# Substitutions in a nanobody against a Rotaria homeobox domain-containing protein

The target is a homeobox domain-containing protein from Rotaria.

Target sequence: MAFYGLNPDLLAQCARKFAQAEQKFTNEQLEYLRQYYTVNKYPLSHDFQAIAKQWNIDDFHFNISLDYWFLGRRMAEQEIVERRDQGRIAAA

Starting nanobody, numbered sequentially along the chain: QLQLVESGGGLVQAGGSMRLSCAASGSISSFLMGWHRQAPGKQRELVAAIIVDLTYYDDSVKGRFTISRDNTKNTVYLQMNSLKVEDTAVYYCARFDFGDNQPDYWGQGTQVTVSS

Predicted complex (target, then binder):
């Protein structure tokens, strides 16, 4: 059974969007997001709105950046798990 | 357990248009969502995919099909224009798990039949 989910070009674009999002956030925002991620890895649209609202931000593009940030975090976590299972995790 | 329910399929003449909907019972935010199709006697194939606001299309449907999503309604759409007889298939919505190129949920499918 052949399923096509993640195209390599699409994955590379997601990684670039994650990096761009990290560059836009302040260090204080990033620390908050890292802590939030430990509690909720799959925020809903209203969660993104609530996160941005605490910083007095009501901007669709900022919410898109949050979305890409959580996506990129989950992608990085999944890659680490797969490398461990395949015995390919490099020393830090 | 997420449920995906496709709707909007049916009969259409070649050159016509049709819009499919995929309603999710839970969050699809930040997940890769895809439309796949399976014609009789063939393997299921990816037609279009969306993650956040990035899209992908199979070459056979580029310029004719448009994938979109509404996260507030947990719904993904496939707008199909300039339909051809070879687009005849059962169309499935899927949510994908990361890294394994395997969906973690499929819909039941909706039949699209394009008559000449």
């Amino acid at each position: 059974m052949a399923f096509y989910g993640l195209n390599p070009d699409l994955l590379a674009q997601c990684a670039r969007k994650f990096a761009q999002a990290e560059q836009k956030f302040t260090n204080e925002q990033l620390e908050y997001l890292r802590q939030y991620y430990t509690v909720n890895k799959y925020p809903l649209s209203h969660d993104f709105q609530a996160i941005a609202k605490q910083w007095n931000i009501d901007d669709f593009h900022f919410n898109i950046s949050l979305d890409y940030w959580f996506l990129g975090r989950r992608m990085a976590e999944q890659e680490i798990v797969e490398r461990r299972d395949q015995g390919r995790i490099a020393a830090a | 357990q997420l449920q995906l329910v496709e709707s909007g399929g049916g009969l259409v003449q070649a050159g016509g248009s049709m819009r499919l909907s995929c309603a999710a019972s839970g969050s699809i935010s930040s997940f890769l969502m895809g439309w796949h199709r399976q014609a009789p006697g063939k393997q299921r194939e990816l037609v279009a995919a969306i993650i956040v606001d990035l899209t992908y299309y199979d070459d056979s449907v580029k310029g004719r099909f448009t994938i979109s999503r509404d996260n507030t309604k947990n719904t993904v759409y496939l707008q199909m224009n300039s339909l051809k007889v070879e687009d005849t298939a059962v169309y499935y919505c899927a949510r994908f798990d990361f890294g394994d190129n395997q969906p973690d949920y499929w819909g039941q499918g909706t039949q699209v039949t394009v008559s000449s």

All structures and outcomes here come from prediction, and none has been measured.

## Design 1

The nanobody takes two substitutions, phenylalanine 31 to tyrosine in CDR1 and leucine 54 to tyrosine in CDR2. Phe31 rests against target Tyr42, while Leu54 sits among target Leu10, Gln13, Cys14, Lys17 and Tyr68.

The design scores below the starting sequence, which remains the parent sequence. Neither tyrosine can be placed reliably. A ring may be too bulky for the enclosed site at 54, but either change could be responsible.

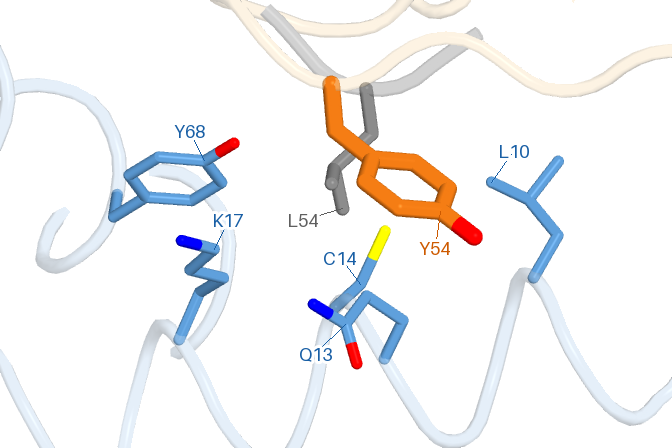
Leucine 54 to tyrosine, with the old side chain gray, the new one orange, and target Leu10, Gln13, Cys14, Lys17 and Tyr68 blue. The close-ups each come from a single predicted structure, whose polar contacts are dashed; the description keeps to bonds found in a majority of the models.

## Design 2

The only substitution is valine 52 to asparagine, in CDR2. The valine lies against Ile64, Asp67 and Tyr68 on a target helix.

This comes out far behind the parent sequence in the prediction. No dependable binding geometry emerges, but a polar amide is probably a poor replacement for methyl groups facing an isoleucine and an aromatic ring.

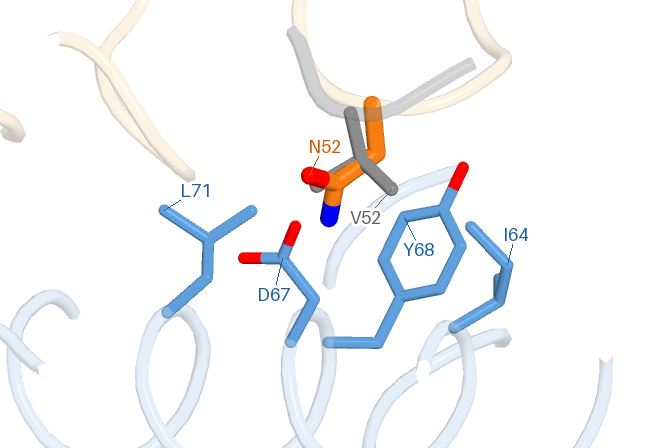
Valine 52 to asparagine, superimposed on the parent pose beside target Ile64, Asp67, Tyr68 and Leu71.

## Design 3

The same contact with target Ile64, Asp67 and Tyr68 is altered by changing valine 52 to lysine.

The result scores far below the parent sequence, and its placement is uncertain. Lysine could in principle pair with target Asp67, but the cost of burying a charge likely outweighs that attraction.

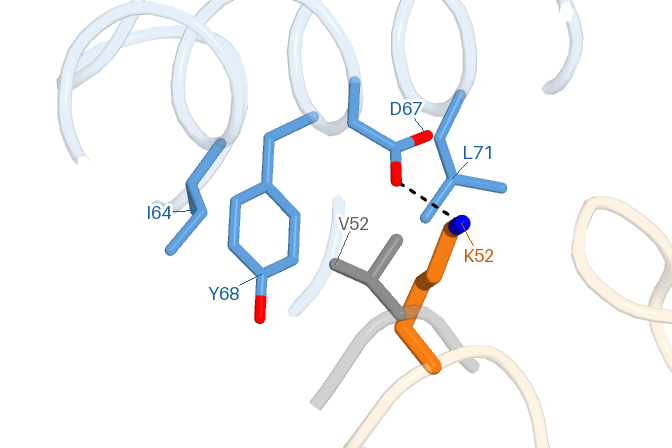
Valine 52 to lysine, with target Ile64, Asp67, Tyr68 and Leu71.

## Design 4

Leucine 32 to asparagine in CDR1 accompanies tyrosine 56 to histidine in CDR2. Both old residues touch the target's N-terminal loop, Leu32 at Gly5 and Leu6, and Tyr56 at Asn7.

The pair comes out behind in the prediction and is dropped. With no trustworthy model of the complex, contacts cannot explain the loss.

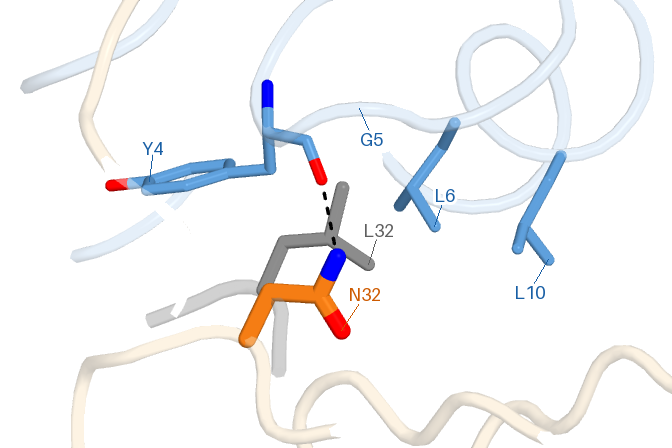
Leucine 32 to asparagine, near target Tyr4, Gly5, Leu6 and Leu10.

## Design 5

Here the substitutions are phenylalanine 31 to lysine and leucine 54 to isoleucine. Phe31 meets target Tyr42, and Leu54 fits between target Tyr68 and the helix carrying Leu10 through Lys17.

The design scores below the parent sequence and yields no reliable pose. Losing the aromatic contact may matter, as may moving the branch point of side chain 54.

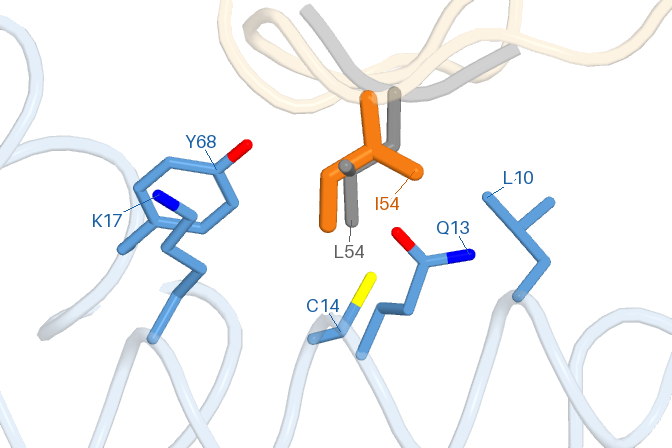
Leucine 54 to isoleucine, among target Leu10, Gln13, Cys14, Lys17 and Tyr68.

## Design 6

CDR3 receives phenylalanine 98 to leucine and aspartate 100 to arginine. Phe98 lies along target Leu71, Arg74, Met75 and Gln78, whereas Asp100 has no consistent partner.

This design comes out ahead in the prediction and becomes the parent sequence. Leu98 keeps target Leu71 and Met75 and also reaches Leu6 and Leu11, while Arg100 grazes target Gln78 and Glu82. Binder Leu54 adds a backbone hydrogen bond to target Tyr68. Leucine may fit the hydrophobic patch better, and a positive charge should suit the nearby glutamate, though this design cannot separate the two effects.

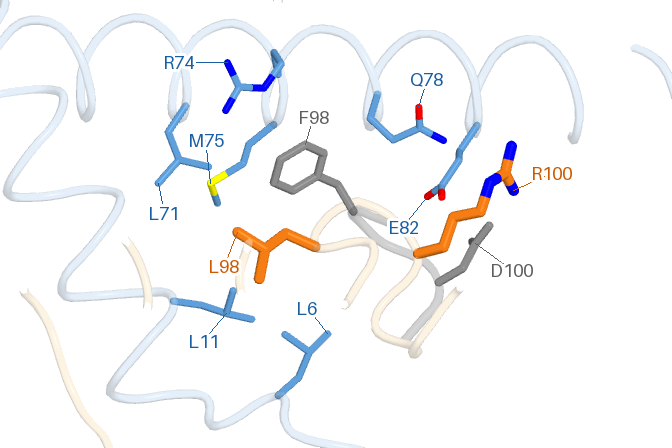
Phenylalanine 98 to leucine and aspartate 100 to arginine, with target Leu6, Leu11, Leu71, Met75, Gln78 and Glu82.

## Design 7

Also in CDR3, phenylalanine 96 to tyrosine is paired with glycine 99 to valine. Phe96 touches target Gly5, and Gly99 only brushes target Gln78 and Glu82.

The combination scores above the parent sequence, so both substitutions are kept. Tyr96 hydrogen-bonds to the backbone of target Tyr4 and contacts Leu6. Val99 settles against target Met75, Gln78 and Glu79, plausibly covering helix surface that glycine leaves bare. Elsewhere, binder Arg44 reaches target Tyr4 and binder Asp53 forms a salt bridge with target Lys17, while CDR2 gives up backbone hydrogen bonds to target Tyr68.

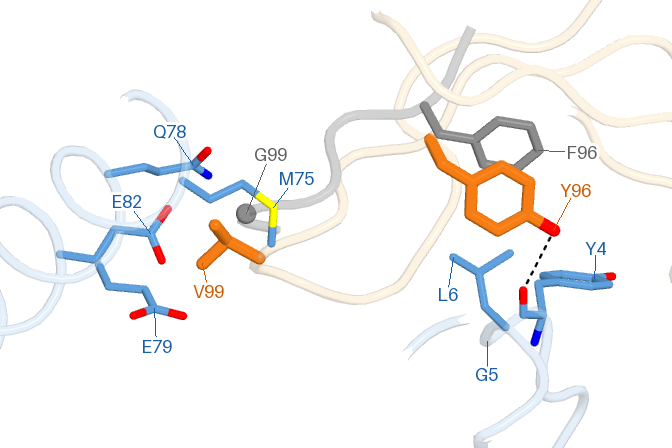
Glycine 99 to valine and phenylalanine 96 to tyrosine, with target Tyr4, Leu6, Met75, Gln78 and Glu79.

## Design 8

This design combines serine 30 to arginine in CDR1 with aspartate 97 to asparagine in CDR3. Ser30 hydrogen-bonds to target Asp67. Asp97 hydrogen-bonds to target Gln78 and sits near the like charge of Glu82.

The prediction puts it behind the parent sequence. Arg30 finds target Tyr42, Leu44 and the Pro43 backbone, but Asn97 makes no lasting contact. Both original hydrogen bonds disappear, as does the parent's salt bridge from binder Arg100 to target Glu82. These losses apparently outweigh any relief from charge repulsion.

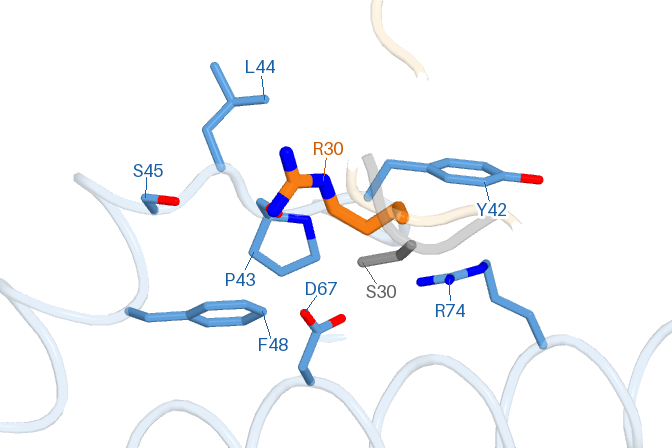
Serine 30 to arginine, with target Tyr42, Pro43, Leu44, Asp67 and Arg74.

## Design 9

Two neighbours change, tyrosine 96 to glutamate and aspartate 97 to proline. Tyr96 engages the target's Tyr4 backbone and Leu6, and Asp97 bonds to target Gln78.

The design falls far below the parent sequence. The nanobody shifts on the target, leaving Glu96 against target Phe3 and Pro97 without a steady partner. Replacing a ring with a charge beside a nonpolar surface could be costly, and proline may distort the base of CDR3.

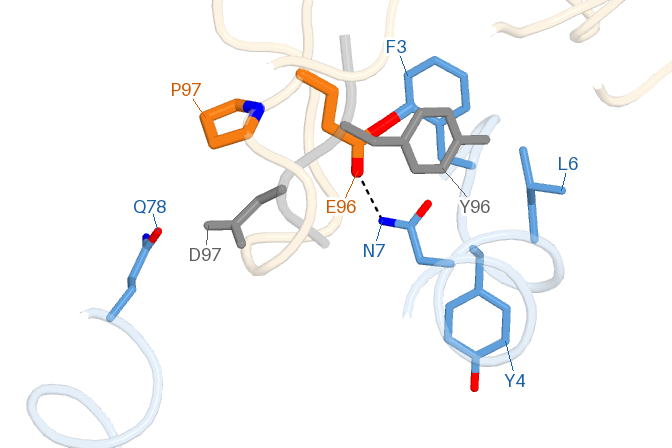
Tyrosine 96 to glutamate and aspartate 97 to proline, near target Phe3, Tyr4, Leu6 and Gln78.

## Design 10

CDR2 takes valine 52 to tyrosine and tyrosine 56 to histidine. In this parent, Val52 contacts target Asp67 and Tyr68, and Tyr56 contacts target Asn7 and Leu10.

Together they come out far behind in the prediction. Tyr52 extends to target Leu71 and His56 gains hydrogen bonds to target Asn7 and Asp9, so the local contacts do not explain the drop. Binder Ser30 does lose its bond to target Asp67, suggesting that the larger ring may disturb the neighbouring fit.

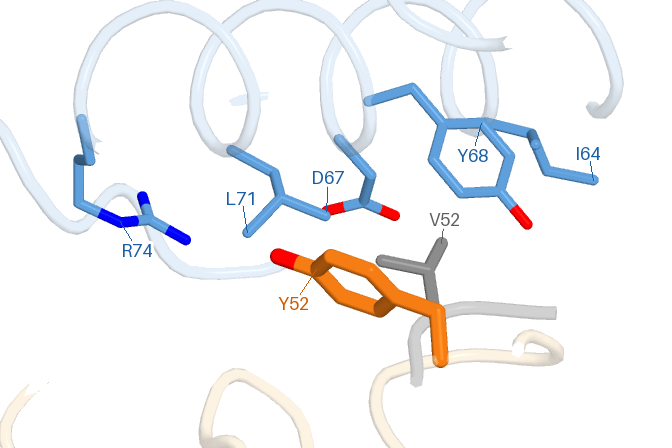
Valine 52 to tyrosine, beside target Ile64, Asp67, Tyr68 and Leu71.

## Design 11

The substitutions are leucine 98 to tryptophan and asparagine 101 to glycine, both in CDR3. Leu98 rests on target Leu71 and Met75. Asn101 lies against target Gly5 and Leu6, hydrogen-bonding to the latter's backbone.

This scores far below the parent sequence. Trp98 spreads to target Phe3, Tyr4 and Arg74, while Gly101 only skims the N-terminal loop. The indole may be too large, the lost hydrogen bond may be important, or both.

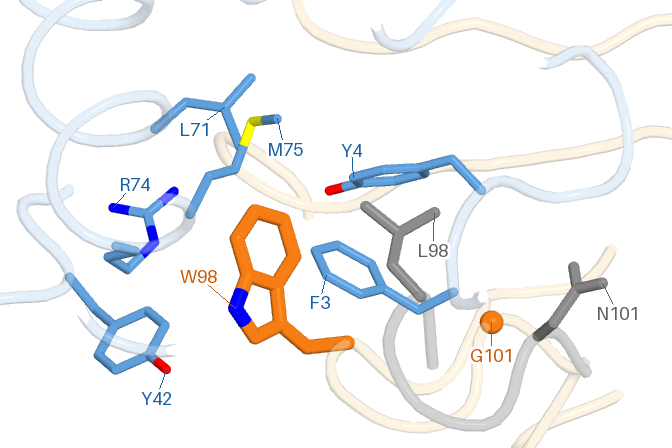
Leucine 98 to tryptophan and asparagine 101 to glycine, with the old binder superimposed on the new pose near target Phe3, Tyr4, Leu71 and Met75.

## Design 12

Valine 99 to glycine restores the starting residue, removing a side chain that touches target Met75, Gln78 and Glu79.

The reversion comes out behind in the prediction, so valine stays. Gly99 makes only glancing contact with target Gln78 and Glu82. Because it is the sole change, this shows that Val99 contributes in its own right, probably through packing on the helix.

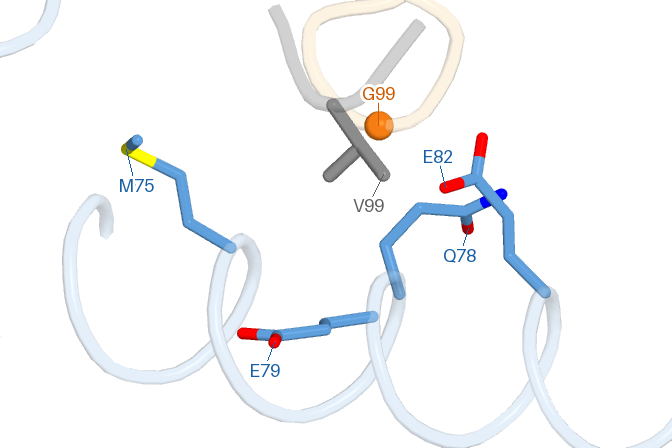
Valine 99 to glycine, facing target Met75, Gln78, Glu79 and Glu82.

## Design 13

Leucine 32 to alanine shortens a CDR1 side chain that touches target Leu6.

The design scores above the parent sequence and replaces it. Ala32 has no persistent target contact, but binder Ile51 now reaches target Leu6, framework His36 meets target Tyr4, and Ser30 gains a backbone hydrogen bond to target Arg74. The smaller residue may let its neighbours seat better. The salt bridge from binder Asp53 to target Lys17 is lost, so it appears dispensable.

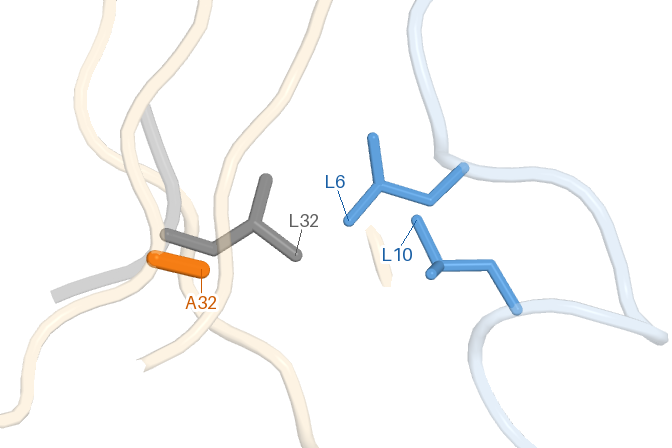
Leucine 32 to alanine, near target Leu6 and Leu10.

## Design 14

Leucine 98 to phenylalanine returns the original ring to a position contacting target Leu71 and Met75.

It scores below the parent sequence. Phe98 touches target Leu11, Cys14 and Leu71 but leaves Met75. Binder Asp97 also loses target Gln78, and Val99 loses target Glu79. Leucine itself is therefore preferred here, perhaps because the ring displaces the adjoining stretch of CDR3.

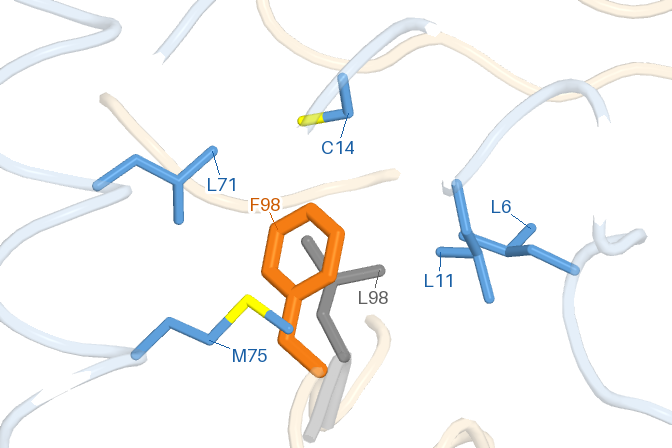
Leucine 98 to phenylalanine, among target Leu6, Leu11, Cys14, Leu71 and Met75.

## Design 15

Serine 30 to aspartate comes with asparagine 101 to phenylalanine. Ser30 bonds to target Asp67 and Arg74. Asn101 contacts target Gly5, Leu6 and Leu11 and bonds to the Leu6 backbone.

The prediction places this far behind the parent sequence. The pose moves, with Asp30 bonding to target Ser45 and Phe101 lying against target Tyr4, Leu6 and Leu71. Repulsion from target Asp67 is one plausible cause, and the inability of a phenyl ring to replace asparagine's hydrogen bond is another.

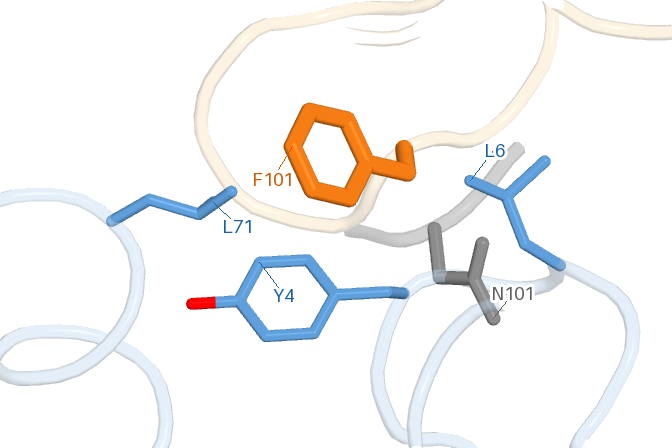
Asparagine 101 to phenylalanine, with the old binder overlaid on the new pose beside target Tyr4, Leu6 and Leu71.

## Design 16

The design carries tyrosine 56 to tryptophan and arginine 100 to lysine. Tyr56 lies on target Asn7 and Leu10, and Arg100 forms a salt bridge with target Glu82.

It scores about level with the parent sequence, which is retained. Trp56 touches the same residues and Lys100 keeps the salt bridge, suggesting that an aromatic face and a positive charge matter more than the exact side chains.

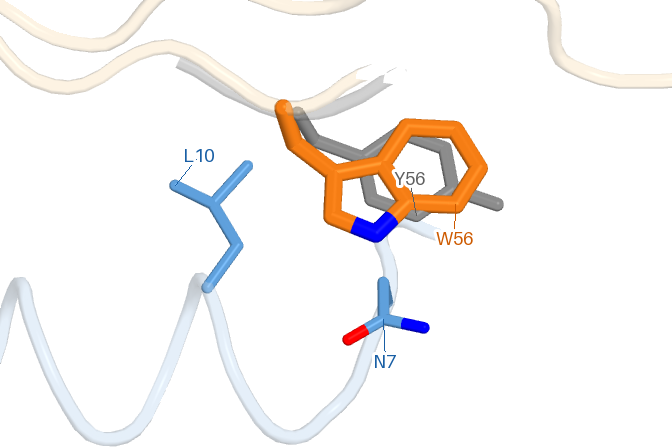
Tyrosine 56 to tryptophan, against target Asn7 and Leu10.

## Design 17

Valine 52 to serine is combined with aspartate 97 to methionine. Val52 sits on target Ile64, Asp67 and Tyr68, while Asp97 bonds to target Gln78 near Glu82.

The pair comes out behind in the prediction. Ser52 hydrogen-bonds to target Asp67 and keeps Tyr68 but loses Ile64, and Met97 finds no stable partner. The new bond seems insufficient to repay the lost packing and the lost Gln78 interaction.

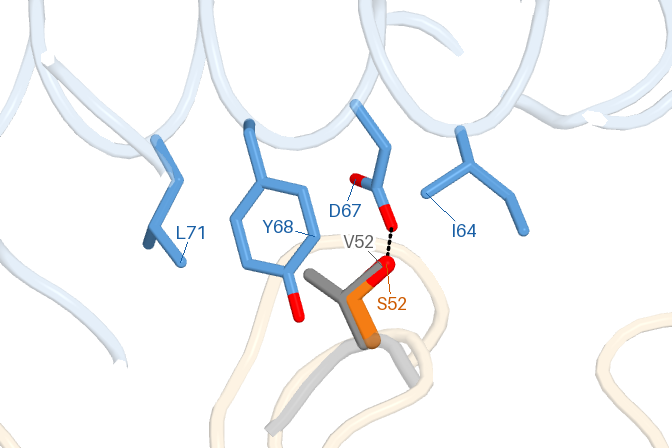
Valine 52 to serine, with target Ile64, Asp67, Tyr68 and Leu71.

## Design 18

The substitutions are serine 29 to aspartate in CDR1 and leucine 98 to tyrosine. Ser29 lightly touches target Pro43, Leu44, Ser45 and Asp67, and Leu98 contacts target Leu71 and Met75.

This design scores far below the parent sequence. Asp29 gains hydrogen bonds to target Ser45, but Tyr98 retains only target Leu71, and binder Asp97 loses target Gln78. The resemblance to design 14 points toward the ring at 98, although Asp29 may share the blame.

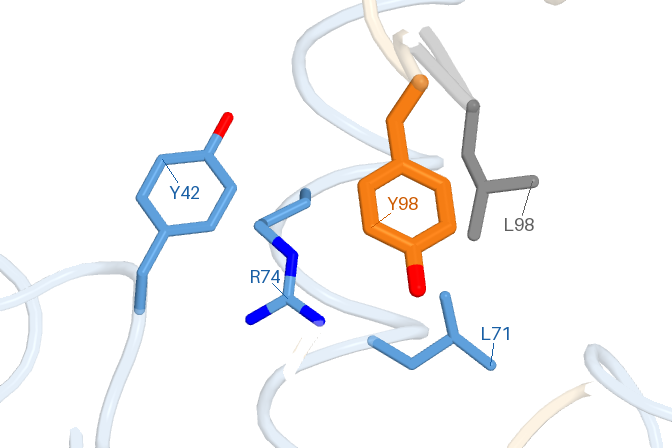
Leucine 98 to tyrosine, with the old binder superimposed on the new pose near target Tyr42, Leu71 and Arg74.

## What the predictions favor

Design 13 is the best overall, scoring far above the start with a confidently predicted interface. It carries leucine 32 to alanine, phenylalanine 96 to tyrosine, phenylalanine 98 to leucine, glycine 99 to valine and aspartate 100 to arginine.

Final sequence: QLQLVESGGGLVQAGGSMRLSCAASGSISSFAMGWHRQAPGKQRELVAAIIVDLTYYDDSVKGRFTISRDNTKNTVYLQMNSLKVEDTAVYYCARYDLVRNQPDYWGQGTQVTVSS

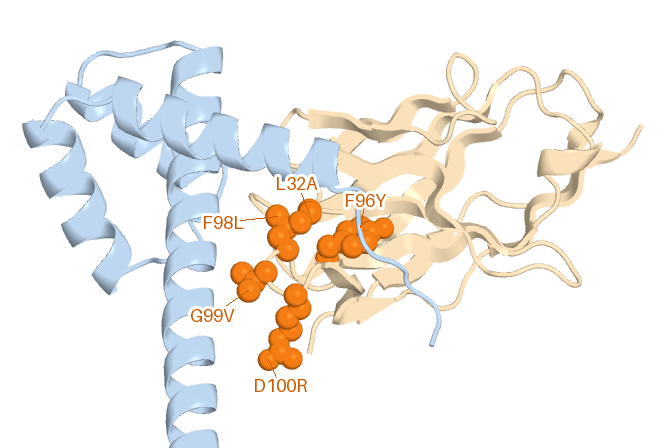
The final complex, with the target pale blue, the binder pale orange and the side chains that differ from the start as orange spheres.

The predictions favor moderately sized aliphatic side chains against the target's helices. Single substitutions support binder Val52 on target Ile64, Asp67 and Tyr68, Leu98 on target Leu71 and Met75, and Val99 on target Met75, Gln78 and Glu79. They also favor alanine over leucine at binder position 32. Binder Ile51 and Leu54 extend the packing to target Leu10 and Cys14, while framework His36, Arg44 and Trp106 gather around target Tyr4.

Paired substitutions give weaker evidence for the remaining positions. They favor binder aromatics at 31 against target Tyr42, at 56 against target Asn7 and Leu10, and at 96 against target Leu6. They also favor a positive residue at 100 facing target Glu82, and hydrogen bonds from binder Ser30, Asp97 and Asn101 to target Asp67, Gln78 and the Leu6 backbone, respectively.

In the binder, the predictions argue against polar, charged or bulky residues at 52, aromatic rings at 98 and glycine at 99. They also disfavor gaining contacts with target residues 42 to 45 when established hydrogen bonds are lost along the way.